Q: The target is a DUF3253 domain-containing protein from Bradyrhizobium: MTNETPGEAPTFDSTLRWDEVELPSPIAESDLDDVLFSVMQPQWRKTAMILVKADERCRERSWPIGLAVLAARVQALAEAGRIDHQGELRYWRFSEVRLKP

The starting design is a 94-residue minibinder: SKRIEKMQAKVAKIIADVLMKKGMSPFMATLLAWVPFPPSKDPIKMKNYLESKKIAEKKGYKPVLKNILEKDKDILKEMGLNEKDLEELRRKAQ

The predicted pose of the binder on its target:
């Protein structure tokens, strides 16, 4: 799926929320959390960066987990206070996350 | 503002092209290529961006790319760019 037009900056976003997600067996919520934490840093990084890196990790594991599901989990982690965030996480180019100190 | 956006888009296209040469899909390459640009909560990255913006207003897109290569190397490496890729980007910034 692509949202880009020539000469225009893409927005890249998702409205999917974690409570709308059904994970395929046998992948657990904690499996996704482990992947997401493994690609985050103590320094601020764009949500977009985290999602691409996490998607690569899912591909390496042959997990059919897409960017929207990963983004929903990032939002859930931020809402639970398990990671720091700034900006509106729905907008992947315009928000950042980091590991808590 | 519109001139700056066009320069940023040109720099992002150059970065995305290098990522695509390494096998990344156009969608993912485009998504990553915009990562060095604002907004950012990191005050050092915002300072670097504001300095680069002043330069780009007067000198064009190549100084913007050069600034990213000098000050955001950690971000570029996290994208998966190796030293050979960074040298290609440096050549395009000359």
């Amino acid at each position: 799926m692509t949202n880009e037009t020539p000469g225009e900056a893409p927005t890249f976003d998702s409205t999917l929320r974690w409570d709308e997600v059904e994970l395929p067996s046998p992948i657990a919520e904690s499996d996704l959390d482990d992947v997401l934490f493994s690609v985050m840093q103590p320094q601020w990084r764009k949500t977009a960066m985290i999602l691409v890196k996490a998607d690569e990790r899912c591909r390496e594991r042959s997990w059919p987990i897409g960017l929207a599901v990963l983004a929903a989990r990032v939002q859930a982690l931020a809402e639970a206070g398990r990671i720091d965030h700034q900006g509106e996480l729905r907008y992947w180019r315009f928000s950042e996350v980091r590991l808590k100190p | 503002s519109k001139r700056i956006e066009k320069m940023q888009a040109k720099v992002a296209k150059i970065i995305a092209d290098v990522l695509m040469k390494k096998g990344m899909s156009p969608f993912m390459a485009t998504l990553l290529a915009w990562v060095p640009f604002p907004p950012s909560k990191d005050p050092i990255k915002m300072k670097n961006y504001l300095e680069s913006k002043k330069i780009a207003e007067k000198k064009g897109y190549k100084p913007v790319l050069k600034n990213i290569l000098e000050k955001d190397k950690d971000i570029l490496k996290e994208m998966g760019l190796n030293e050979k890729d960074l040298e290609e980007l440096r050549r395009k910034a000359q």

Where do they meet?

A: The target offers a hydrophobic patch including Phe12, Ala48, Met49, Val52, Leu67 and Trp92, bordered by the charged Arg45, Lys46, Asp55, Arg93 and Glu96. The binder faces it mainly with its second helix, the following loop and its fifth helix. All structures and outcomes here are computed, with effects judged by a predicted interface score and none confirmed by experiment.

Q: What happens with asparagine in place of the binder's Met28 and proline in place of Lys73?

A: Met28, in the second helix, lies against the target's Val52, Asp55 and Leu67; Lys73, in the fifth, has no consistent target contact. The variant is predicted to bind better and becomes the parent, the design that later substitutions build on. Asn28 keeps Val52 and hydrogen-bonds to Asp55, while Pro73 stays off the interface. An amide may suit this acidic edge, but either substitution could be responsible.

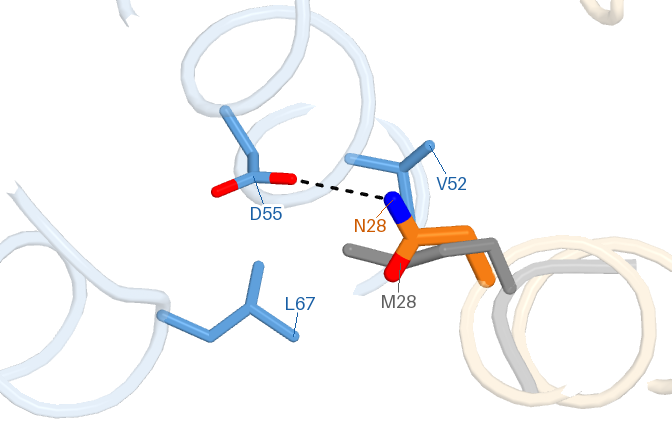
Asparagine (orange) in place of Met28 (gray), with the target's Val52, Asp55 and Leu67 in blue. Each close-up shows one of several predicted models, with close polar atoms joined by dashes; the text counts only contacts that most of the models share.

Q: And glutamine in place of Lys41, with leucine in place of Glu78?

A: Lys41, in the loop, touches the target's Gln86. Glu78, in the fifth helix, forms a salt bridge with the target's Arg45 and a backbone hydrogen bond to Lys53. Predicted affinity is about the same, so the parent stays. Gln41 hydrogen-bonds to the target's Gln86 and Glu96, and Leu78 trades the salt bridge for contact with Met49. Gains and losses may cancel.

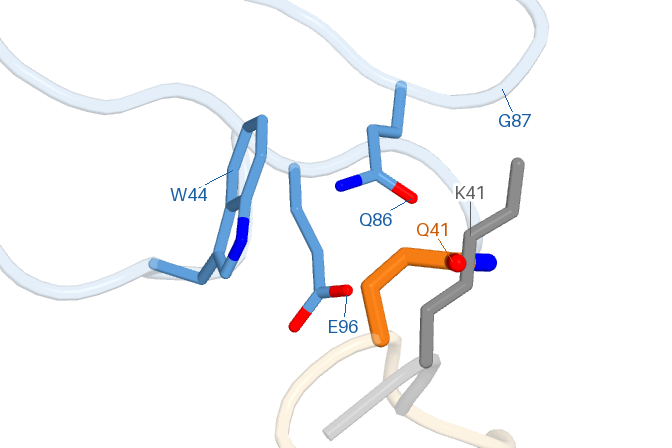
Glutamine in place of Lys41, near the target's Trp44, Gln86 and Glu96.

Q: What about aspartate in place of Ser40?

A: This loop serine hydrogen-bonds to the target's Glu96. The variant is expected to be a much weaker binder and is dropped. No reliable binding pose emerges, plausibly because a hydrogen-bond donor has become a carboxylate that repels Glu96.

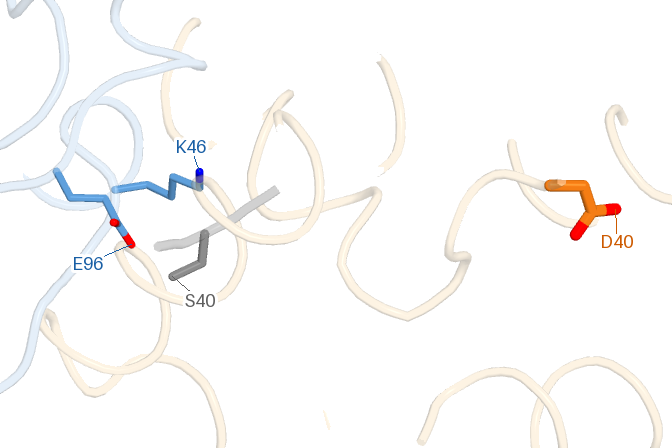
Aspartate in place of Ser40, overlaid on the parent's pose beside the target's Lys46 and Glu96.

Q: Serine in place of Asn28, and threonine in place of Val35?

A: Asn28 meets the target's Val52 and Asp55, and Val35, further along the helix, rests on its Lys46. The score hardly moves, and the parent is retained. Thr35, shaped much like valine, keeps Lys46. Ser28 keeps Val52 without bonding to Asp55, which suggests that bond is dispensable.

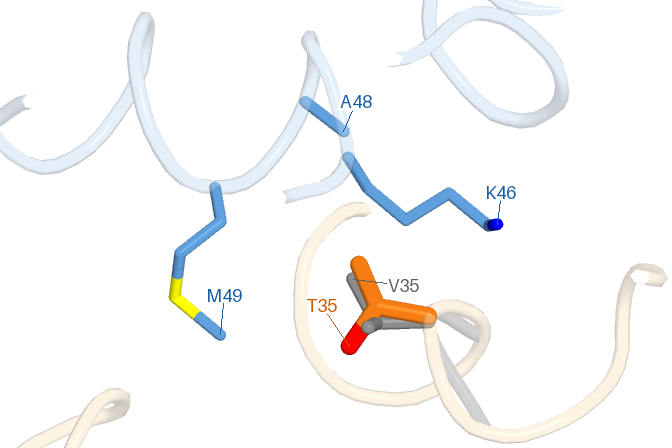
Threonine in place of Val35, near the target's Lys46, Ala48 and Met49.

Q: How about serine in place of Ala16 and valine in place of Phe27?

A: Ala16, in the first helix, has no regular partner on the target; Phe27, in the second, sits against its Phe12 and Leu67. Predicted affinity is far lower, and neither substitution is kept. The binder can no longer be placed with confidence. Valine may be too short to replace the ring, though Ser16 could also unsettle its helix.

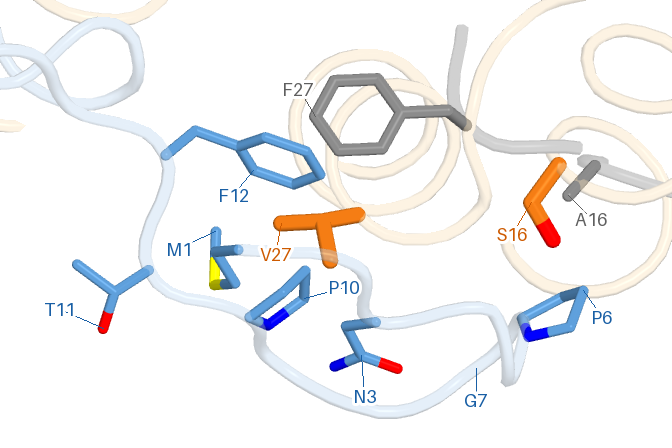
Valine in place of Phe27 and serine in place of Ala16, overlaid on the parent's pose near the target's Pro10 and Phe12.

Q: What does histidine in place of Asn67 do?

A: Asn67, in the fourth helix, makes no lasting contact with the target. The variant is superior by the score and becomes the parent. His67 makes none either, although the binder's Met79 now reaches the target's Met49. The contacts offer no clear explanation.

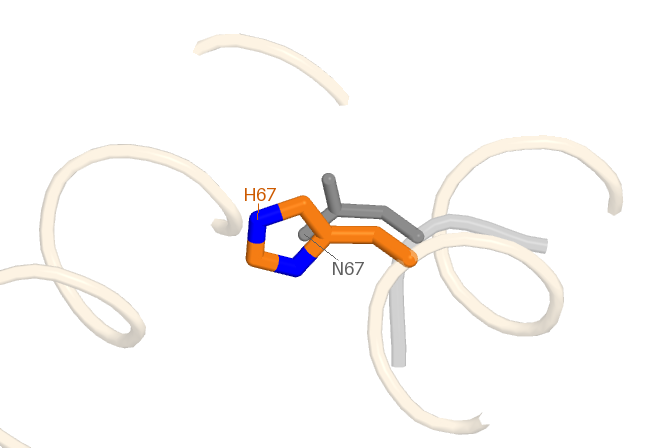
Histidine in place of Asn67, with no target residue close enough to draw.

Q: And aspartate in place of Asn28, with arginine in place of Met79?

A: Asn28 hydrogen-bonds to the target's Asp55, and Met79, in the fifth helix, leans on its Met49. The pair is expected to reduce affinity sharply and is discarded. Asp28 gains a salt bridge to the target's Arg59 but sits near the like-charged Asp55, while Arg79 only grazes Met49. Repulsion, lost packing or both could explain it.

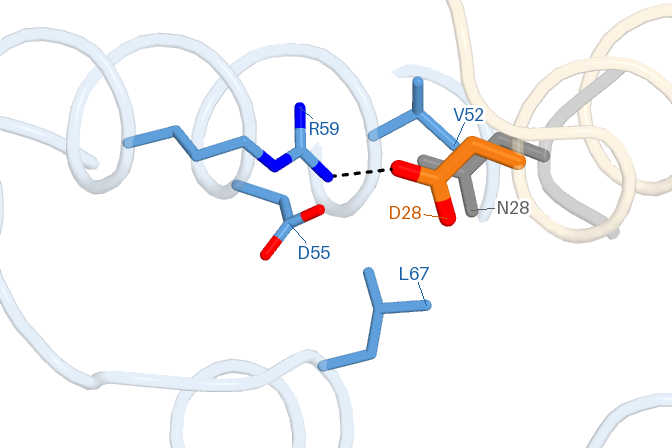
Aspartate in place of Asn28, near the target's Asp55 and Arg59.

Q: Tyrosine in place of both Glu5 and Trp34?

A: Glu5, in the first helix, touches the target's Glu8 and bonds to the backbone of Ala9. Trp34, in the second, covers both, plus the target's Pro10 and Arg93. Predicted binding is essentially unchanged, so the parent stands. Tyr5 keeps only Glu8, and Tyr34 keeps all but Glu8, suggesting that the lost contacts matter little.

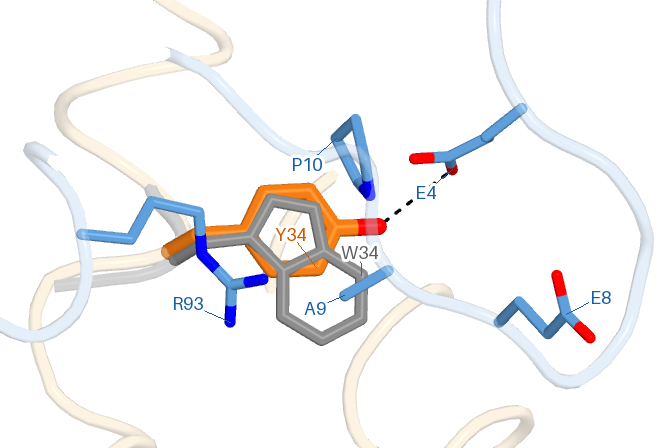
Tyrosine in place of Trp34, near the target's Ala9, Pro10 and Arg93.

Q: What about leucine in place of Thr30?

A: Thr30, in the second helix, touches the target's Phe12. The variant scores about level and is not adopted. Leu30 also reaches the target's Pro10, but extra hydrophobic bulk here apparently adds little.

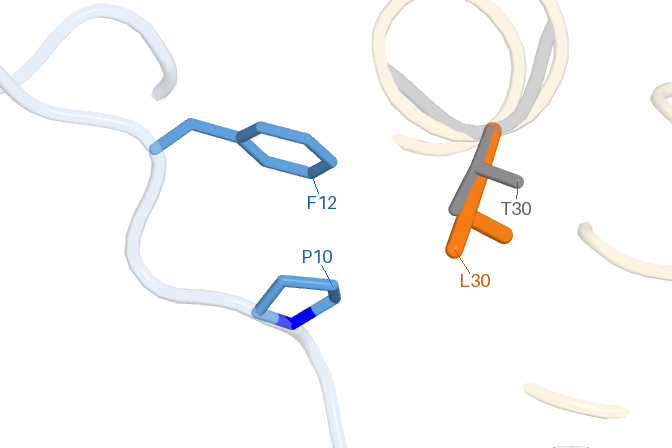
Leucine in place of Thr30, beside the target's Pro10 and Phe12.

Q: And glutamine in place of Trp34, with serine in place of Pro38?

A: Trp34 spans the target's Glu8 to Pro10 and Arg93; Pro38, in the loop, lies against its Lys46, Arg93 and Phe94. Together the substitutions are expected to enhance affinity, and both enter the parent. Gln34 hydrogen-bonds to Arg93. Ser38 keeps Phe94, bonds to Lys46 through both backbone and side chain, and bonds to the backbone of Arg93. Polar partners may suit these basic residues better than rings do, though neither substitution can be credited alone.

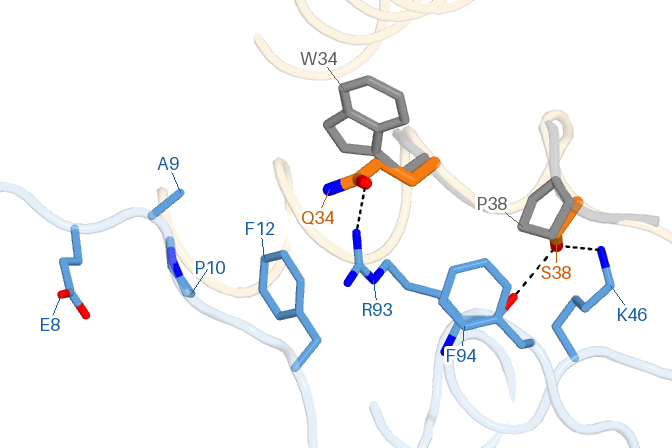
Serine in place of Pro38 and glutamine in place of Trp34, near the target's Lys46, Arg93 and Phe94.

Q: Lysine in place of Asn28?

A: Asn28 still touches the target's Val52 and bonds to Asp55. Expected affinity is similar, so asparagine stays. Lys28 forms salt bridges with the target's Asp55 and Glu56, perhaps offset by the cost of desolvating and ordering a long, charged side chain.

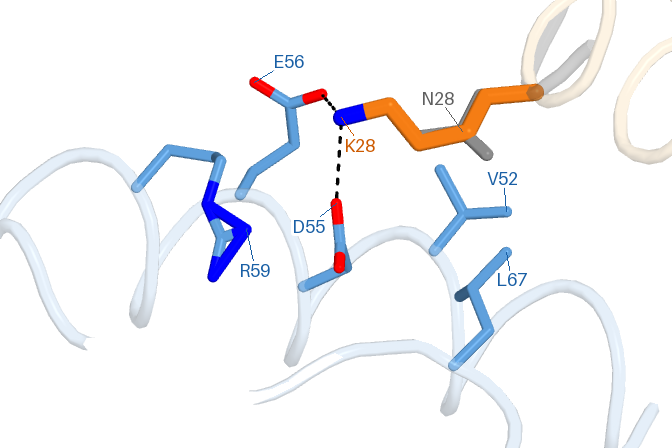
Lysine in place of Asn28, near the target's Val52, Asp55 and Glu56.

Q: How does asparagine in place of Ser38 fare?

A: Ser38 engages the target's Lys46, Arg93 and Phe94. The variant is predicted to bind about equally well, and serine remains. Asn38 keeps Arg93 and Phe94 but loses Lys46, which now bonds to the backbone of the binder's Pro39 instead of Val35. That rearrangement may compensate.

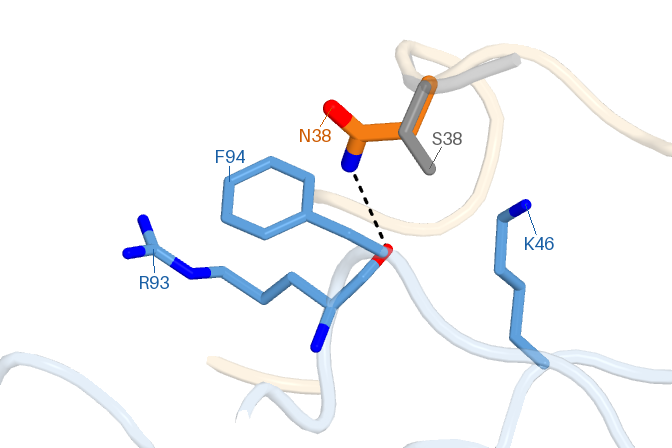
Asparagine in place of Ser38, beside the target's Lys46, Arg93 and Phe94.

Q: What about asparagine in place of Phe27 and proline in place of Glu78?

A: Phe27 now nestles among the target's Pro10, Phe12, Leu67 and Trp92; Glu78 meets its Arg45, Met49 and Lys53. The variant is inferior by the score and is set aside. Asn27 keeps only Pro10 and adds a bond to the backbone of the target's Thr11. Pro78 retains its neighbours but loses the salt bridge. Leucine at 78 lost that bridge without apparent cost, so the missing ring is the likelier cause.

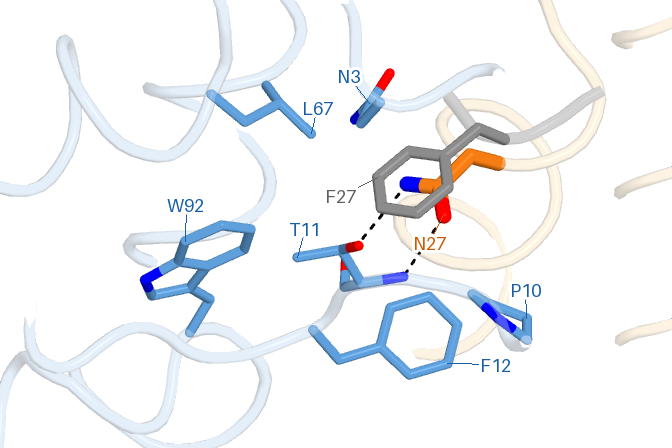
Asparagine in place of Phe27, near the target's Pro10, Thr11, Phe12, Leu67 and Trp92.

Q: And leucine in place of Phe27, by itself?

A: The ring starts in the same hydrophobic cluster. Predicted affinity is lower, so phenylalanine stays. Leu27 reaches the target's Pro10 and Phe12 but not Leu67 or Trp92, suggesting that this position needs size and shape as well as hydrophobicity.

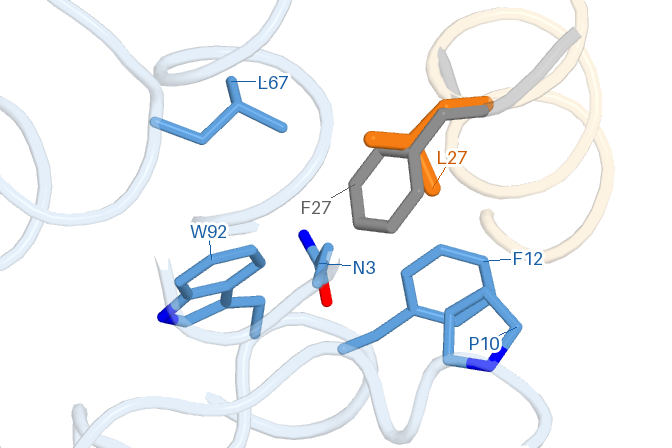
Leucine in place of Phe27, near the target's Pro10, Phe12, Leu67 and Trp92.

Q: Alanine in place of Leu31?

A: Leu31, in the second helix, fits among the target's Phe12, Ala48, Val52 and Trp92. The variant is expected to be a weaker binder and is not kept. Ala31 touches only Phe12, probably leaving the middle of the patch underfilled.

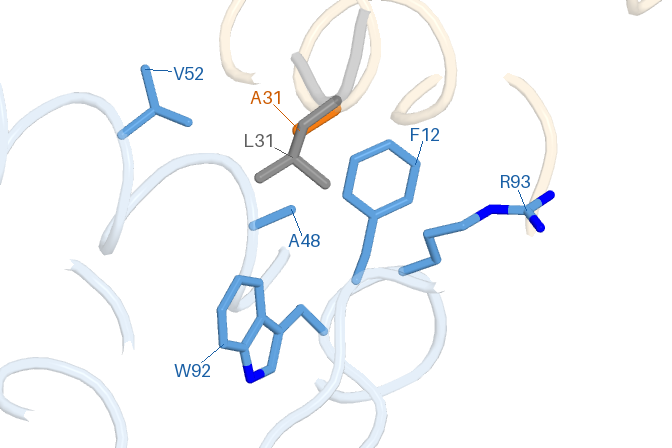
Alanine in place of Leu31, near the target's Phe12, Ala48, Val52 and Trp92.

Q: What does leucine in place of Met24 do?

A: Met24, in the loop before the second helix, rests on the target's Val52. Predicted affinity barely changes, and the parent stands. Leu24 only brushes the target's Val52 and Glu56, so close packing here seems to contribute little.

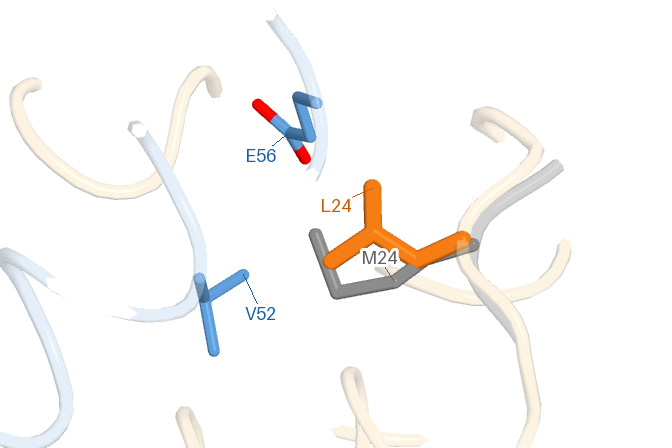
Leucine in place of Met24, near the target's Val52 and Glu56.

Q: And phenylalanine in place of Met24, with isoleucine in place of Asp42?

A: Met24 touches the target's Val52, and the loop residue Asp42 its Trp44. The variant is predicted to bind worse and is dropped. Both contacts persist, with Phe24 adding the target's Glu56 and Ile42 its Glu96. Hydrophobic groups beside carboxylates may be costly, but this pair cannot show which substitution matters.

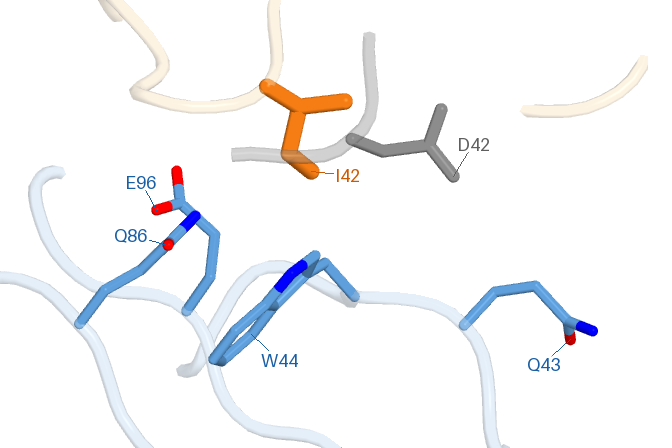
Isoleucine in place of Asp42, near the target's Trp44 and Glu96.

Q: What if phenylalanine in place of Met24 comes with leucine in place of Glu78?

A: Met24 again starts on the target's Val52, and Glu78 pairs with its Arg45. The score is about even, leaving the parent as it is. Phe24 touches the target's Val52 and Glu56, and Leu78 keeps its Arg45, Met49 and Lys53 contacts without the salt bridge. Phe24 thus seems tolerated, which points to Ile42 in the previous variant without proving it.

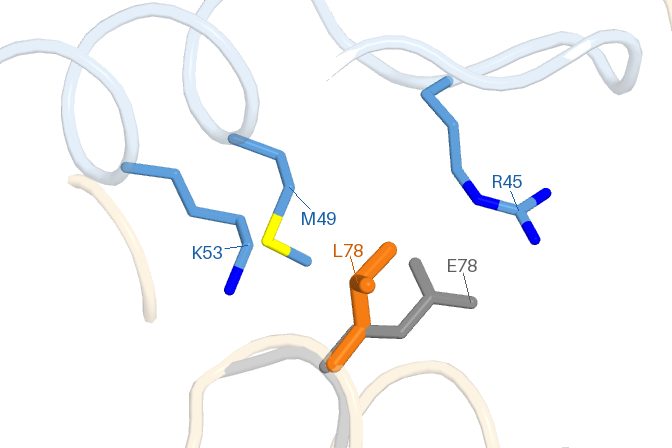
Leucine in place of Glu78, beside the target's Arg45, Met49 and Lys53.

Q: How about phenylalanine in place of Val35 and proline in place of Lys41?

A: Val35 lies on the target's Lys46 and bonds to it through the backbone. Lys41 touches the target's Trp44 and Gln86, with a backbone bond to Glu96. The pair is expected to reduce affinity greatly and is rejected. Phe35 adds the target's Ala48 and Met49, but both it and the binder's Ser38 lack the earlier bonds to Lys46. Pro41, having no amide hydrogen, loses the Glu96 bond. Crowding by the ring or a distorted loop could be responsible.

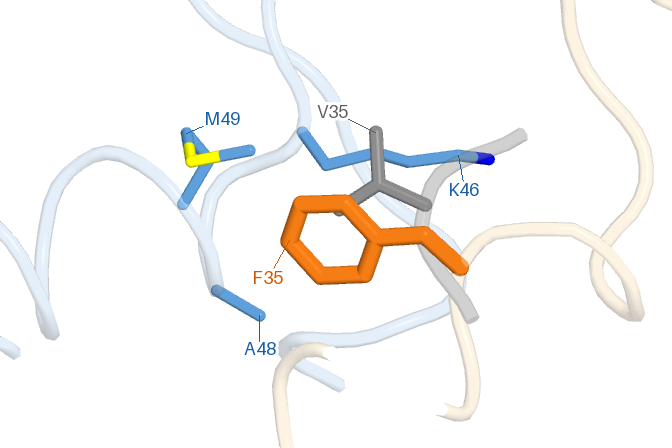
Phenylalanine in place of Val35, near the target's Lys46, Ala48 and Met49.

Q: Which design comes out best overall?

A: The one carrying Asn28, Gln34, Ser38, His67 and Pro73, which is predicted to bind far better than the start: SKRIEKMQAKVAKIIADVLMKKGMSPFNATLLAQVPFSPSKDPIKMKNYLESKKIAEKKGYKPVLKHILEKDPDILKEMGLNEKDLEELRRKAQ

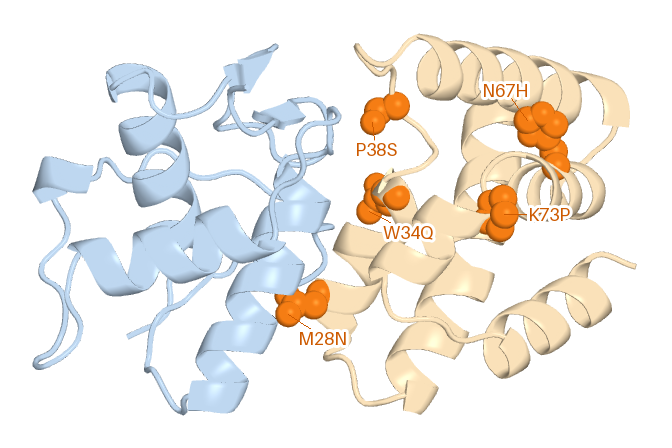
The final complex, with the target pale blue, the binder pale orange and side chains that differ from the start as orange spheres.

Q: So what does this target want from a binder?

A: The predictions favor large hydrophobic side chains at the centre, with the binder's Phe27 and Leu31 against the target's Phe12 and Trp92. Around them they favor neutral hydrogen-bonding residues: Gln34 and Ser38 toward the target's Arg93 and Lys46, and Ser40 and the backbone of residue 41 toward its Glu96. Binder position 28 accepts asparagine, serine or lysine, and positions 24, 30 and 78 appear tolerant.

They disfavor shrinking binder residue 27 or 31 and placing an acid at 40. Less certainly, since these came in pairs, they disfavor aspartate at 28, a bulky ring at 35, proline at 41, isoleucine at 42 and arginine at 79. Extra contacts or salt bridges at the rim do not reliably raise predicted affinity.